Changing a minibinder against a TIGR03067 domain-containing protein

The target is a TIGR03067 domain-containing protein from Crateriforma: MKTMLILFAAGMLATLAAGDSAESDLKRMQGEWTAIDDEEKVVMVVAKTNLEYRNPKTGEWFKAEFSLDPSTSPKQINATIKDGAIDEFKGKESLGIYRFADGRLEIAACRPGETEGPKDFDDPRCRRLEFTKD

The starting binder is: SEKEVKELLKLVKYVEEGDIKKIKKFFRENRGLPIGWYKNQILRLAKMPKDDKKKKEKIKKFREAVKAGDEESLLDFIRNNN

This is the structural model for those sequences.
């Protein structure tokens, strides 16, 4: 009984300490987000660790499973493409960075399959979007 | 494929001319092309003045990358010519 309680408490503390900022950021990401991509409205819906991105005007879309690493600067978001309009991207990972500012969520992400993530939000190799929550 | 190269050469022409409407139409009609990830980079290149020496050099490299006929050549162009 004591040994099991000690292991449980130690495990909970380690989990909470290791994941608190990631869990907090994940909670903030939940819901429906809108951005303007060169005059086109795009929508991203986040539910748990899954996201769906769509541009209704062009028909571009993808679904991904993602993870967050807020321990870096900039914070990292890495998404594995599960399905989408571009078959070549399926199963590949998009390495990205994110930040929250003034109720906005900014994401810069490299092409799925690139092995090096964005260095900053102005990295020319990435797609950059500023999302607002509806 | 030779068909894809022919279509991508149309995109290069639109970018050289700065025809934003045709570039956006191109990506709407070719949604499966991986280069579509870089639509905004392509649009930025197109928006450079037509007689800009840097634009002319980048268009030459873009055309060469398309004519090479493989995806890695296009990715290399994007990585090195933003």
């Amino acid at each position: 009984m004591k040994t099991m309680l000690i292991l449980f408490a130690a495990g909970m503390l380690a989990t909470l300490a290791a994941g608190d900022s990631a869990e907090s950021d994940l909670k903030r990401m939940q819901g429906e987000w809108t951005a303007i991509d060169d005059e086109e409205k795009v929508v991203m819906v986040v539910a748990k660790t899954n996201l769906e991105y769509r541009n209704p005007k062009t028909g571009e879309w993808f679904k991904a499973e993602f993870s967050l690493d807020p321990s870096t600067s900039p914070k990292q978001i890495n998404a594995t493409i599960k399905d989408g309009a571009i078959d070549e991207f399926k199963g590949k990972e998009s390495l990205g960075i994110y930040r929250f500012a003034d109720g906005r969520l900014e994401i810069a992400a490299c092409r799925p399959g690139e092995t090096e993530g964005p260095k900053d939000f102005d990295d020319p190799r990435c797609r950059r979007l500023e999302f607002t929550k509806d | 494929s030779e068909k894809e190269v022919k279509e991508l050469l149309k995109l290069v022409k639109y970018v050289e001319e700065g025809d934003i409407k045709k570039i956006k139409k191109f990506f709407r009609e070719n949604r499966g092309l991986p280069i579509g990830w870089y639509k905004n980079q392509i649009l930025r290149l197109a928006k450079m003045p037509k007689d800009d020496k840097k634009k002319k050099e980048k268009i030459k490299k873009f055309r060469e990358a398309v004519k090479a006929g493989d995806e890695e050549s296009l990715l290399d162009f994007i990585r090195n010519n933003n």

Every structure and binding outcome here comes from computation, and none from measurement.

1. Q: P34, in binder helix 3, rests against the target's I86, E88 and F89. We need a binder at least as good as the parent sequence, our best so far. Does P34L clear that bar? A: No, it is predicted to fall short. The mutant has no reliable placement on the target, so its contacts are unknown. Proline's compact ring may fit this spot better than a longer, branched side chain. We keep P34.

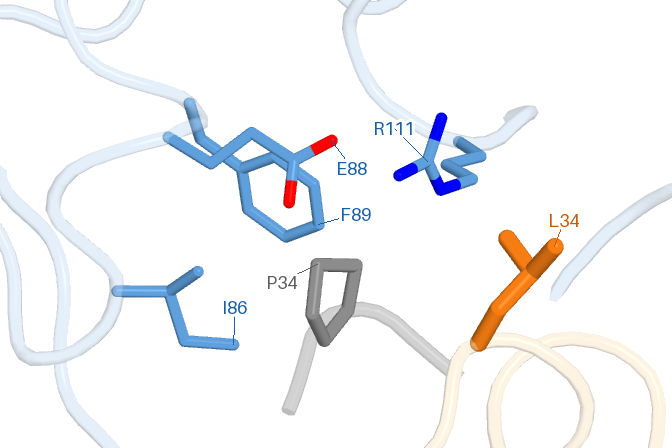
P34L is shown near target I86, E88, F89 and R111, with the old side chain gray, the new one orange and target residues blue. Each close-up shows one of several predicted models, with close polar atoms joined by dashes; the discussion ignores those that don't recur across predictions.

2. Q: Binder K39, also in helix 3, forms a salt bridge with target E40. Following K39Y, how does binding compare with the parent sequence? A: Predicted binding is comparable. The tyrosine hydrogen-bonds to target E40 and lies against both it and T58, while binder K24 trades target D38 for E40. These contacts may make up for the lost charge pair. With no gain, K39 stays.

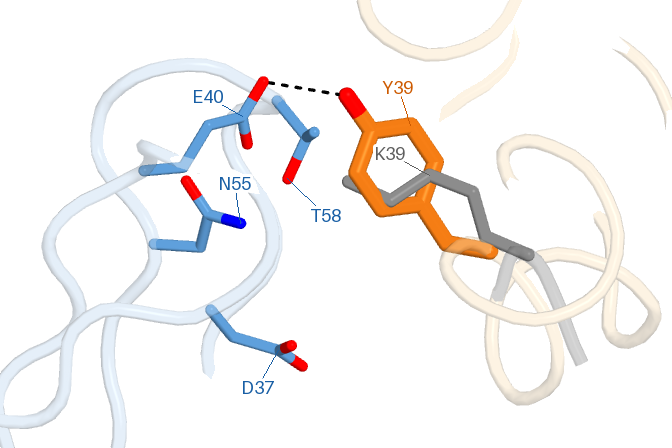
K39Y is shown with target D37, E40, N55 and T58.

3. Q: Binder Y38, in helix 3, leans on R111 in a target loop. Is Y38E predicted to strengthen or weaken binding? A: It is predicted to strengthen it. The glutamate still lies against target R111 and adds a salt bridge, and binder P34 gains a backbone hydrogen bond to the same arginine. Matching the positive charge probably outweighs the hydrogen bonds lost at binder G36 and W37. Y38E joins the parent sequence.

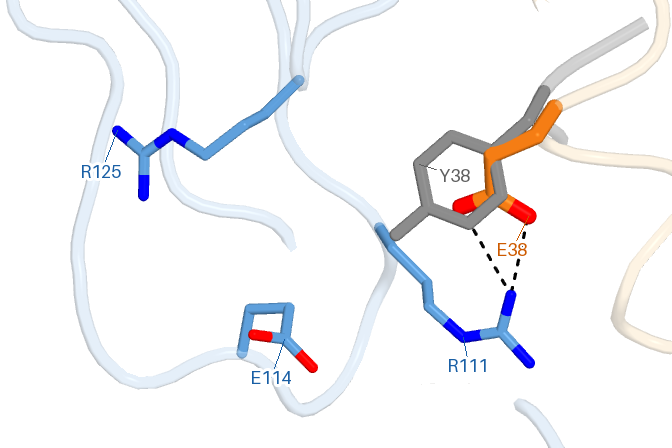
Y38E is shown with target R111, E114 and R125.

4. Q: Binder P34 contacts target I86, E88, F89 and R111, and binder R44 grazes target P124. In binder helix 5, E71 pairs with target R111 but sits near the like-charged E88. Does P34S/R44L/E71N leave affinity intact? A: Yes, predicted affinity is about the same. The binder shifts: its S34 hydrogen-bonds to target E88 and R111, its L44 rests on target P124, and its N71 gives up both the salt bridge and the repulsion. Gains and losses may cancel, and we adopt none of these changes.

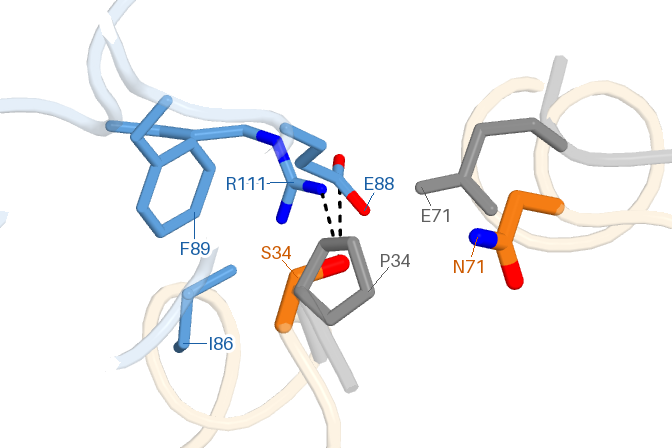
P34S/E71N is shown with target I86, E88, F89 and R111.

5. Q: Binder W37, in helix 3, nestles among target F89, A109, C110, R111, P112 and R127. Binder K39 and R79 form salt bridges with target E40 and E114, respectively. Does W37Y/K39H/R79H reduce affinity? A: Yes, computed affinity decreases. The tyrosine keeps most of tryptophan's neighbors and hydrogen-bonds to the target backbone. Binder H39 hydrogen-bonds to target D37, and binder H79 meets target R125. The smaller ring or the lost salt bridges could be responsible. The parent sequence stands.

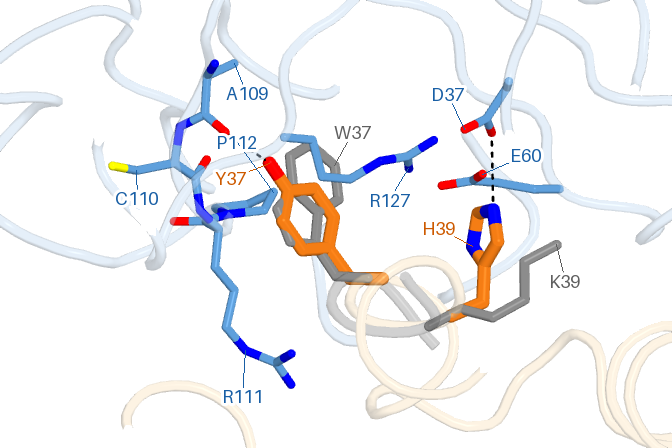
W37Y/K39H is shown with target D37, E60, A109 through P112, and R127.

6. Q: Binder K24, in helix 2, pairs with target D38. In binder helix 3, N40 hydrogen-bonds to target D37 and L43 brushes target D38. Which better describes K24Q/N40R/L43N: stronger than the parent sequence, or weaker? A: Much weaker, by prediction. No dependable bound arrangement emerges. Disturbing the partners of these target aspartates is a plausible cause, although we cannot single out one change. We discard the mutant.

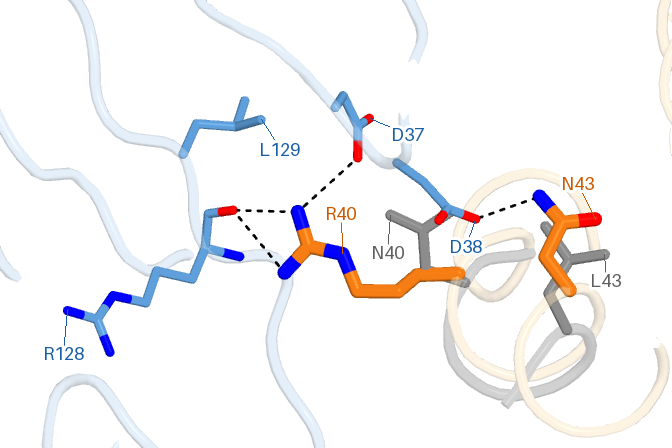
N40R/L43N is shown with target D37, D38, R128 and L129.

7. Q: Binder K47, farther along helix 3, forms a salt bridge with target D38. Does K47R at least match the parent sequence? A: Yes, and it is predicted to surpass it. Arginine keeps the salt bridge, and binder R44 gains a hydrogen bond to the backbone of target P124. Since the charge is unchanged, arginine's longer reach and broader hydrogen-bonding group may be what helps. We carry K47R forward.

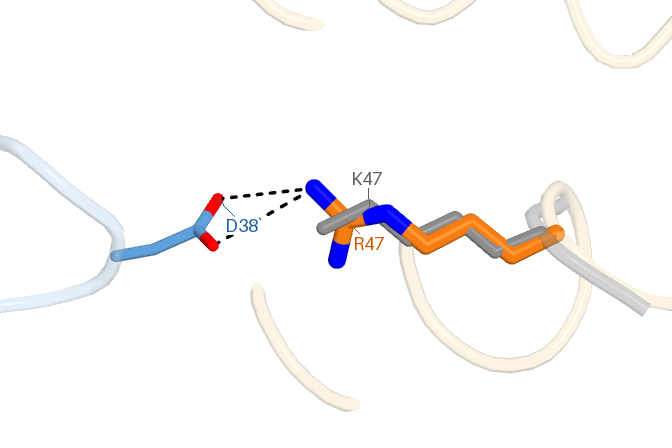
K47R is shown with target D38.

8. Q: G32, in a binder loop, lightly touches target A85 and I86. Binder W37 sits among target F89, A109 through P112, and R127, while binder K39 pairs with target E40. Following G32Y/W37L/K39H, how does binding compare with the parent sequence? A: It is predicted to be far worse. The mutant cannot be placed with confidence. Leucine probably cannot cover the surface that tryptophan does, but the other changes may contribute. None is kept.

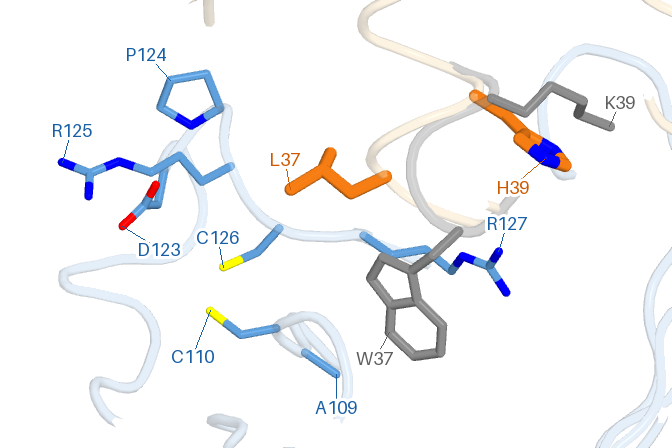
W37L/K39H is shown on the mutant laid onto the earlier design's pose, with target A109, C110 and D123 through R127.

9. Q: E4, in binder helix 1, has no lasting target contact. In the binder's loops, R31 lies against target T58 and G59, and N82 against target P124. Is E4K/R31V/N82Q expected to strengthen or weaken binding? A: It is expected to strengthen it. Binder V31 settles against target G59, E60 and A85, while positions 4 and 82 behave as before and binder R44 loses its hydrogen bond. A compact nonpolar side chain may suit this patch, though R31V is not tested alone. All three changes enter the parent sequence.

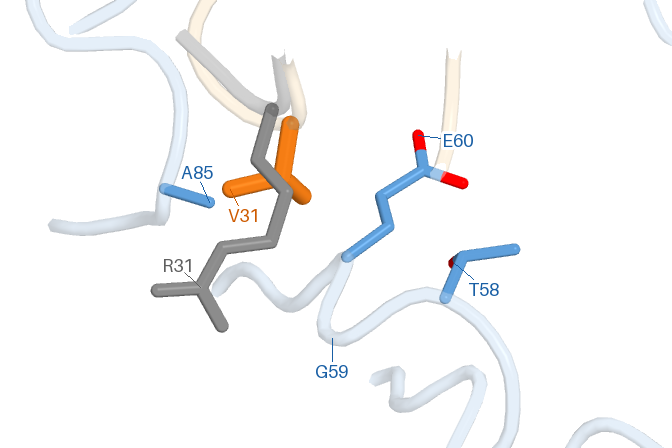
R31V is shown with target T58, G59, E60 and A85.

10. Q: The binder's loop residue G32 only skims target A85 and I86. Does G32K leave affinity intact? A: No, modelled affinity drops. Lysine makes the same faint contact while others rearrange: binder R28 gains a salt bridge to target E40, but binder K24, V31 and P34 lose target E39, G59 and E88, respectively. Glycine may allow a loop shape that lysine disfavors. We keep G32.

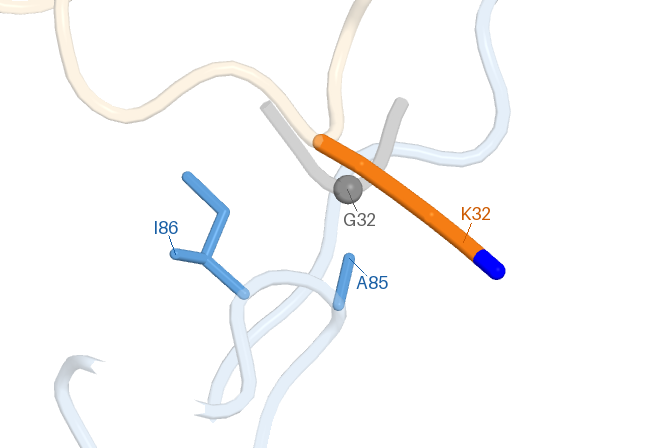
G32K is shown with target A85 and I86.

11. Q: Along binder helix 3, K39 pairs with target E40, L43 grazes target D38, and R47 forms a salt bridge with that same aspartate. Does K39Y/L43Y/R47H reduce affinity? A: Yes, predicted affinity falls sharply. Binder Y39 contacts target D37 and R127, and binder Y43 lies against target D38, which the histidine scarcely reaches. Binder K24 and N40 also lose their bonds to the two aspartates. Since K39Y alone was tolerated in an earlier parent sequence, the wider loss of polar pairing is the likelier cause. We set the mutant aside.

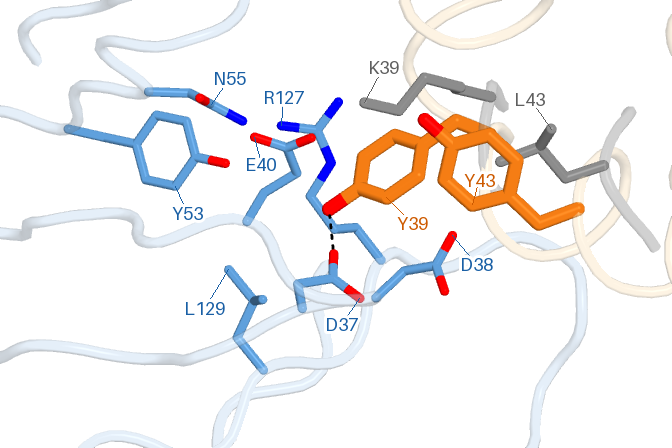
K39Y/L43Y is shown with target D37, D38, E40, Y53, N55, R127 and L129.

12. Q: Binder Q41, in helix 3, hydrogen-bonds to the backbone of target P124. Is Q41Y a stronger binder than the parent sequence, or a weaker one? A: A weaker one, as modelled. Tyrosine loses that bond and hardly meets the proline. Binder W37 and L75 gain contacts, but binder E38 fits less closely against target R111. Glutamine's flexible amide probably reaches the backbone in a way the rigid ring cannot. Q41 stays.

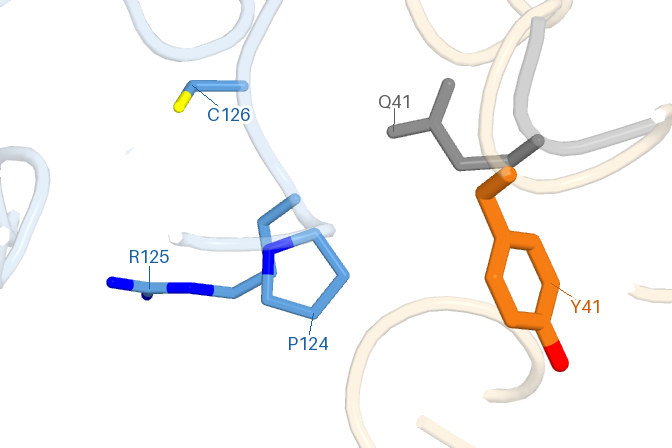
Q41Y is shown with target P124, R125 and C126.

13. Q: Binder R28, in helix 2, rests on target T58, while binder K39 and R47 pair with target E40 and D38. We again need to match the parent sequence. Does R28L/K39R/R47N clear that bar? A: No, it is predicted to fall far short. Binder L28 and R39 preserve the old contacts, but the asparagine has no steady partner, and binder K24 loses target E39. The missing charge at position 47 is the leading suspect, though it is not isolated here. The parent sequence is unchanged.

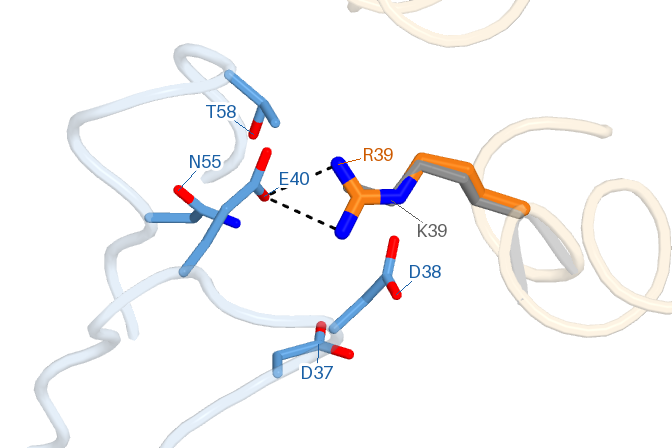
K39R is shown with target D37, D38, E40, N55 and T58.

14. Q: Early in binder helix 3, I35 brushes target R111 and G36 makes a backbone hydrogen bond to target R127. Binder R79, in helix 5, pairs with target E114. Following I35L/G36D/R79Y, how does binding compare with the parent sequence? A: Computed binding is far worse. There is no trustworthy complex to inspect. Aspartate may crowd a place where glycine lets the helix approach closely, and tyrosine cannot replace the salt bridge. We keep none of the changes.

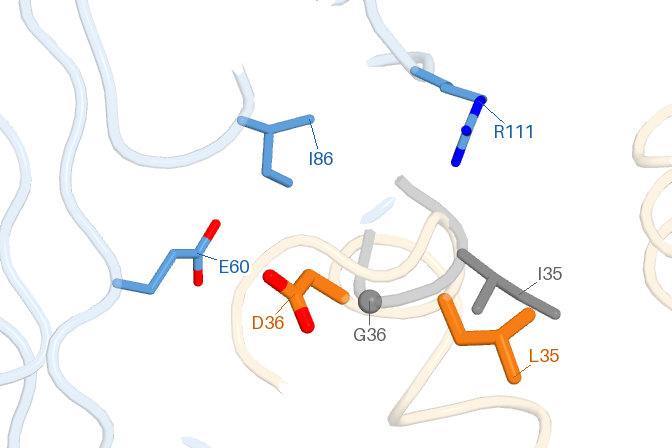
G36D/I35L is shown with target E60, I86 and R111.

15. Q: Binder G36 bonds through its backbone to target R127, binder K39 pairs with target E40, and L75 in binder helix 5 leans on target R111. Is G36S/K39D/L75K predicted to strengthen or weaken binding? A: It is predicted to weaken it greatly. The mutant finds no convincing placement. In the old arrangement, K39D and L75K would each put like charges together, and serine would add bulk at position 36, so any of the three could hurt. The parent sequence stands.

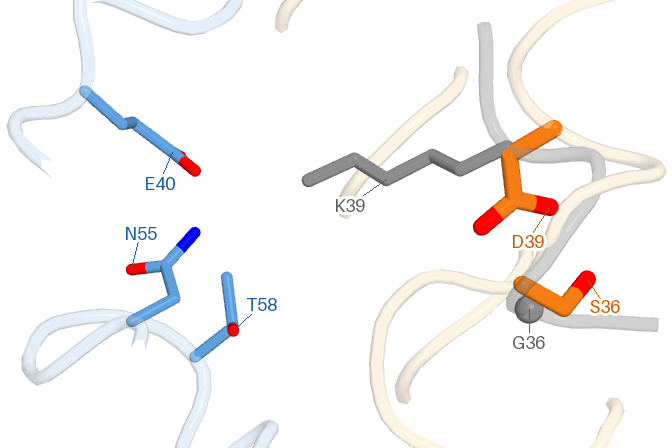
K39D/G36S is shown with target E40, N55 and T58.

16. Q: Binder I35 grazes target R111, binder R47 pairs with target D38, and binder E71 pairs with target R111 while lying near target E88. Does I35L/R47A/E71A leave affinity intact? A: No, predicted affinity drops steeply. None of the new side chains holds a target contact. Binder K39 swings from target E40 to D38, and binder K24 loses target E39. The lost salt bridges probably cost more than relieving the repulsion at position 71 returns. We discard the mutant.

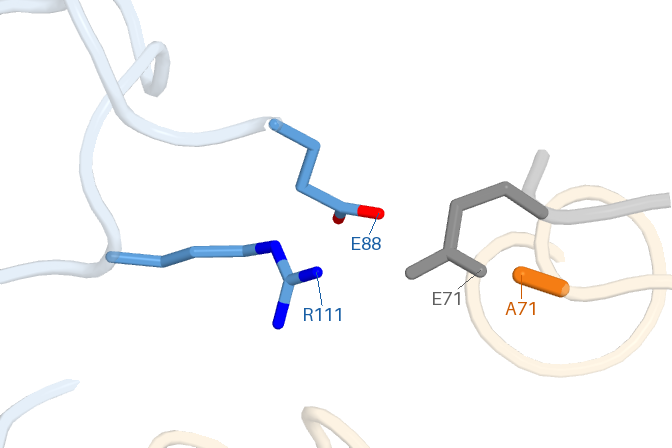
E71A is shown with target E88 and R111.

17. Q: Binder R47, in helix 3, forms a salt bridge with D38 in a target loop. Does R47F reduce affinity? A: Yes, modelled affinity decreases greatly. Phenylalanine finds no lasting partner, and the other contacts are unchanged. This single change supports the inference that the charge pair matters, which also fits the mutants carrying histidine, asparagine or alanine here. R47 stays.

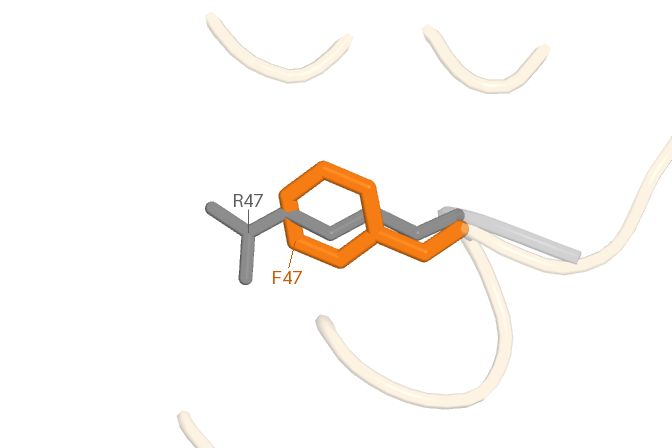
R47F is shown with the old binder laid onto the new pose and no target residue close enough to draw.

18. Q: K55 in binder helix 4 and I78 in helix 5 have no steady target contact, while binder Q82 rests on target P124. Which better describes K55R/I78F/Q82N: stronger than the parent sequence, or weaker? A: Stronger, by prediction. Binder R55 and F78 still lack steady partners, and the restored N82 stays on target P124. Binder L43 now presses against target D38, and binder R44 regains its hydrogen bond to the backbone of target P124. The helices may settle differently, but the changed residues' own contacts do not explain the gain. We keep all three changes.

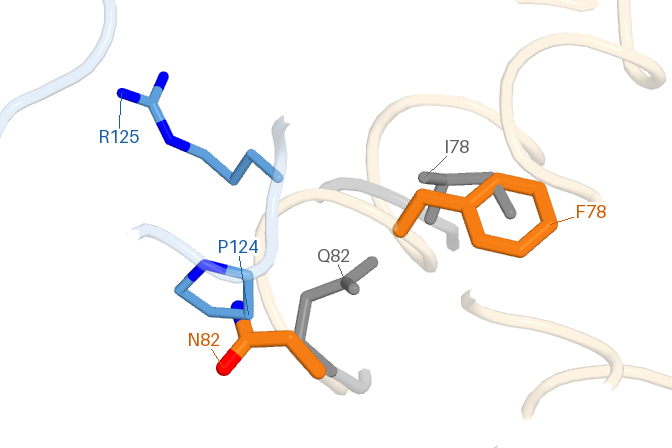
Q82N/I78F is shown with target P124 and R125.

The best design overall carries E4K/R31V/Y38E/K47R/K55R/I78F and is predicted to bind far better than the start, with a confidently modelled interface: SEKKVKELLKLVKYVEEGDIKKIKKFFRENVGLPIGWEKNQILRLARMPKDDKKRKEKIKKFREAVKAGDEESLLDFFRNNN

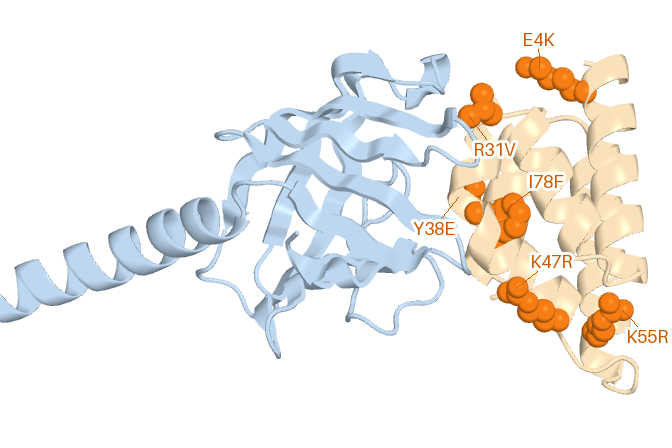
The whole final complex is shown with the target pale blue, the binder pale orange and the side chains that differ from the start as orange spheres.

The predictions favor a binder that matches the target's charges patch by patch, mainly through helix 3. The target's acidic stretch from D37 to E40 is met by binder K24, K39 and R47, with a hydrogen bond from N40. Arginine is the best residue tried at position 47, whereas position 39 also tolerates tyrosine. Target R111 favors an acidic partner at binder position 38, with binder E71 and L75 alongside, and binder R79 pairs with target E114.

The favored designs also keep the large aromatic W37 against target F89, A109 through P112, and R127, and the amide of Q41 on the backbone of target P124. Nearby binder residues stay small: V31, G32, P34 and G36. The evidence for positions 31, 36 and 37 comes only from combined changes.

The predictions argue against removing the positive charge at binder position 47, and against lysine at 32, leucine at 34 or tyrosine at 41. Less directly, they also discourage shrinking W37, adding a side chain at 36, or placing like charges opposite target E40 and R111.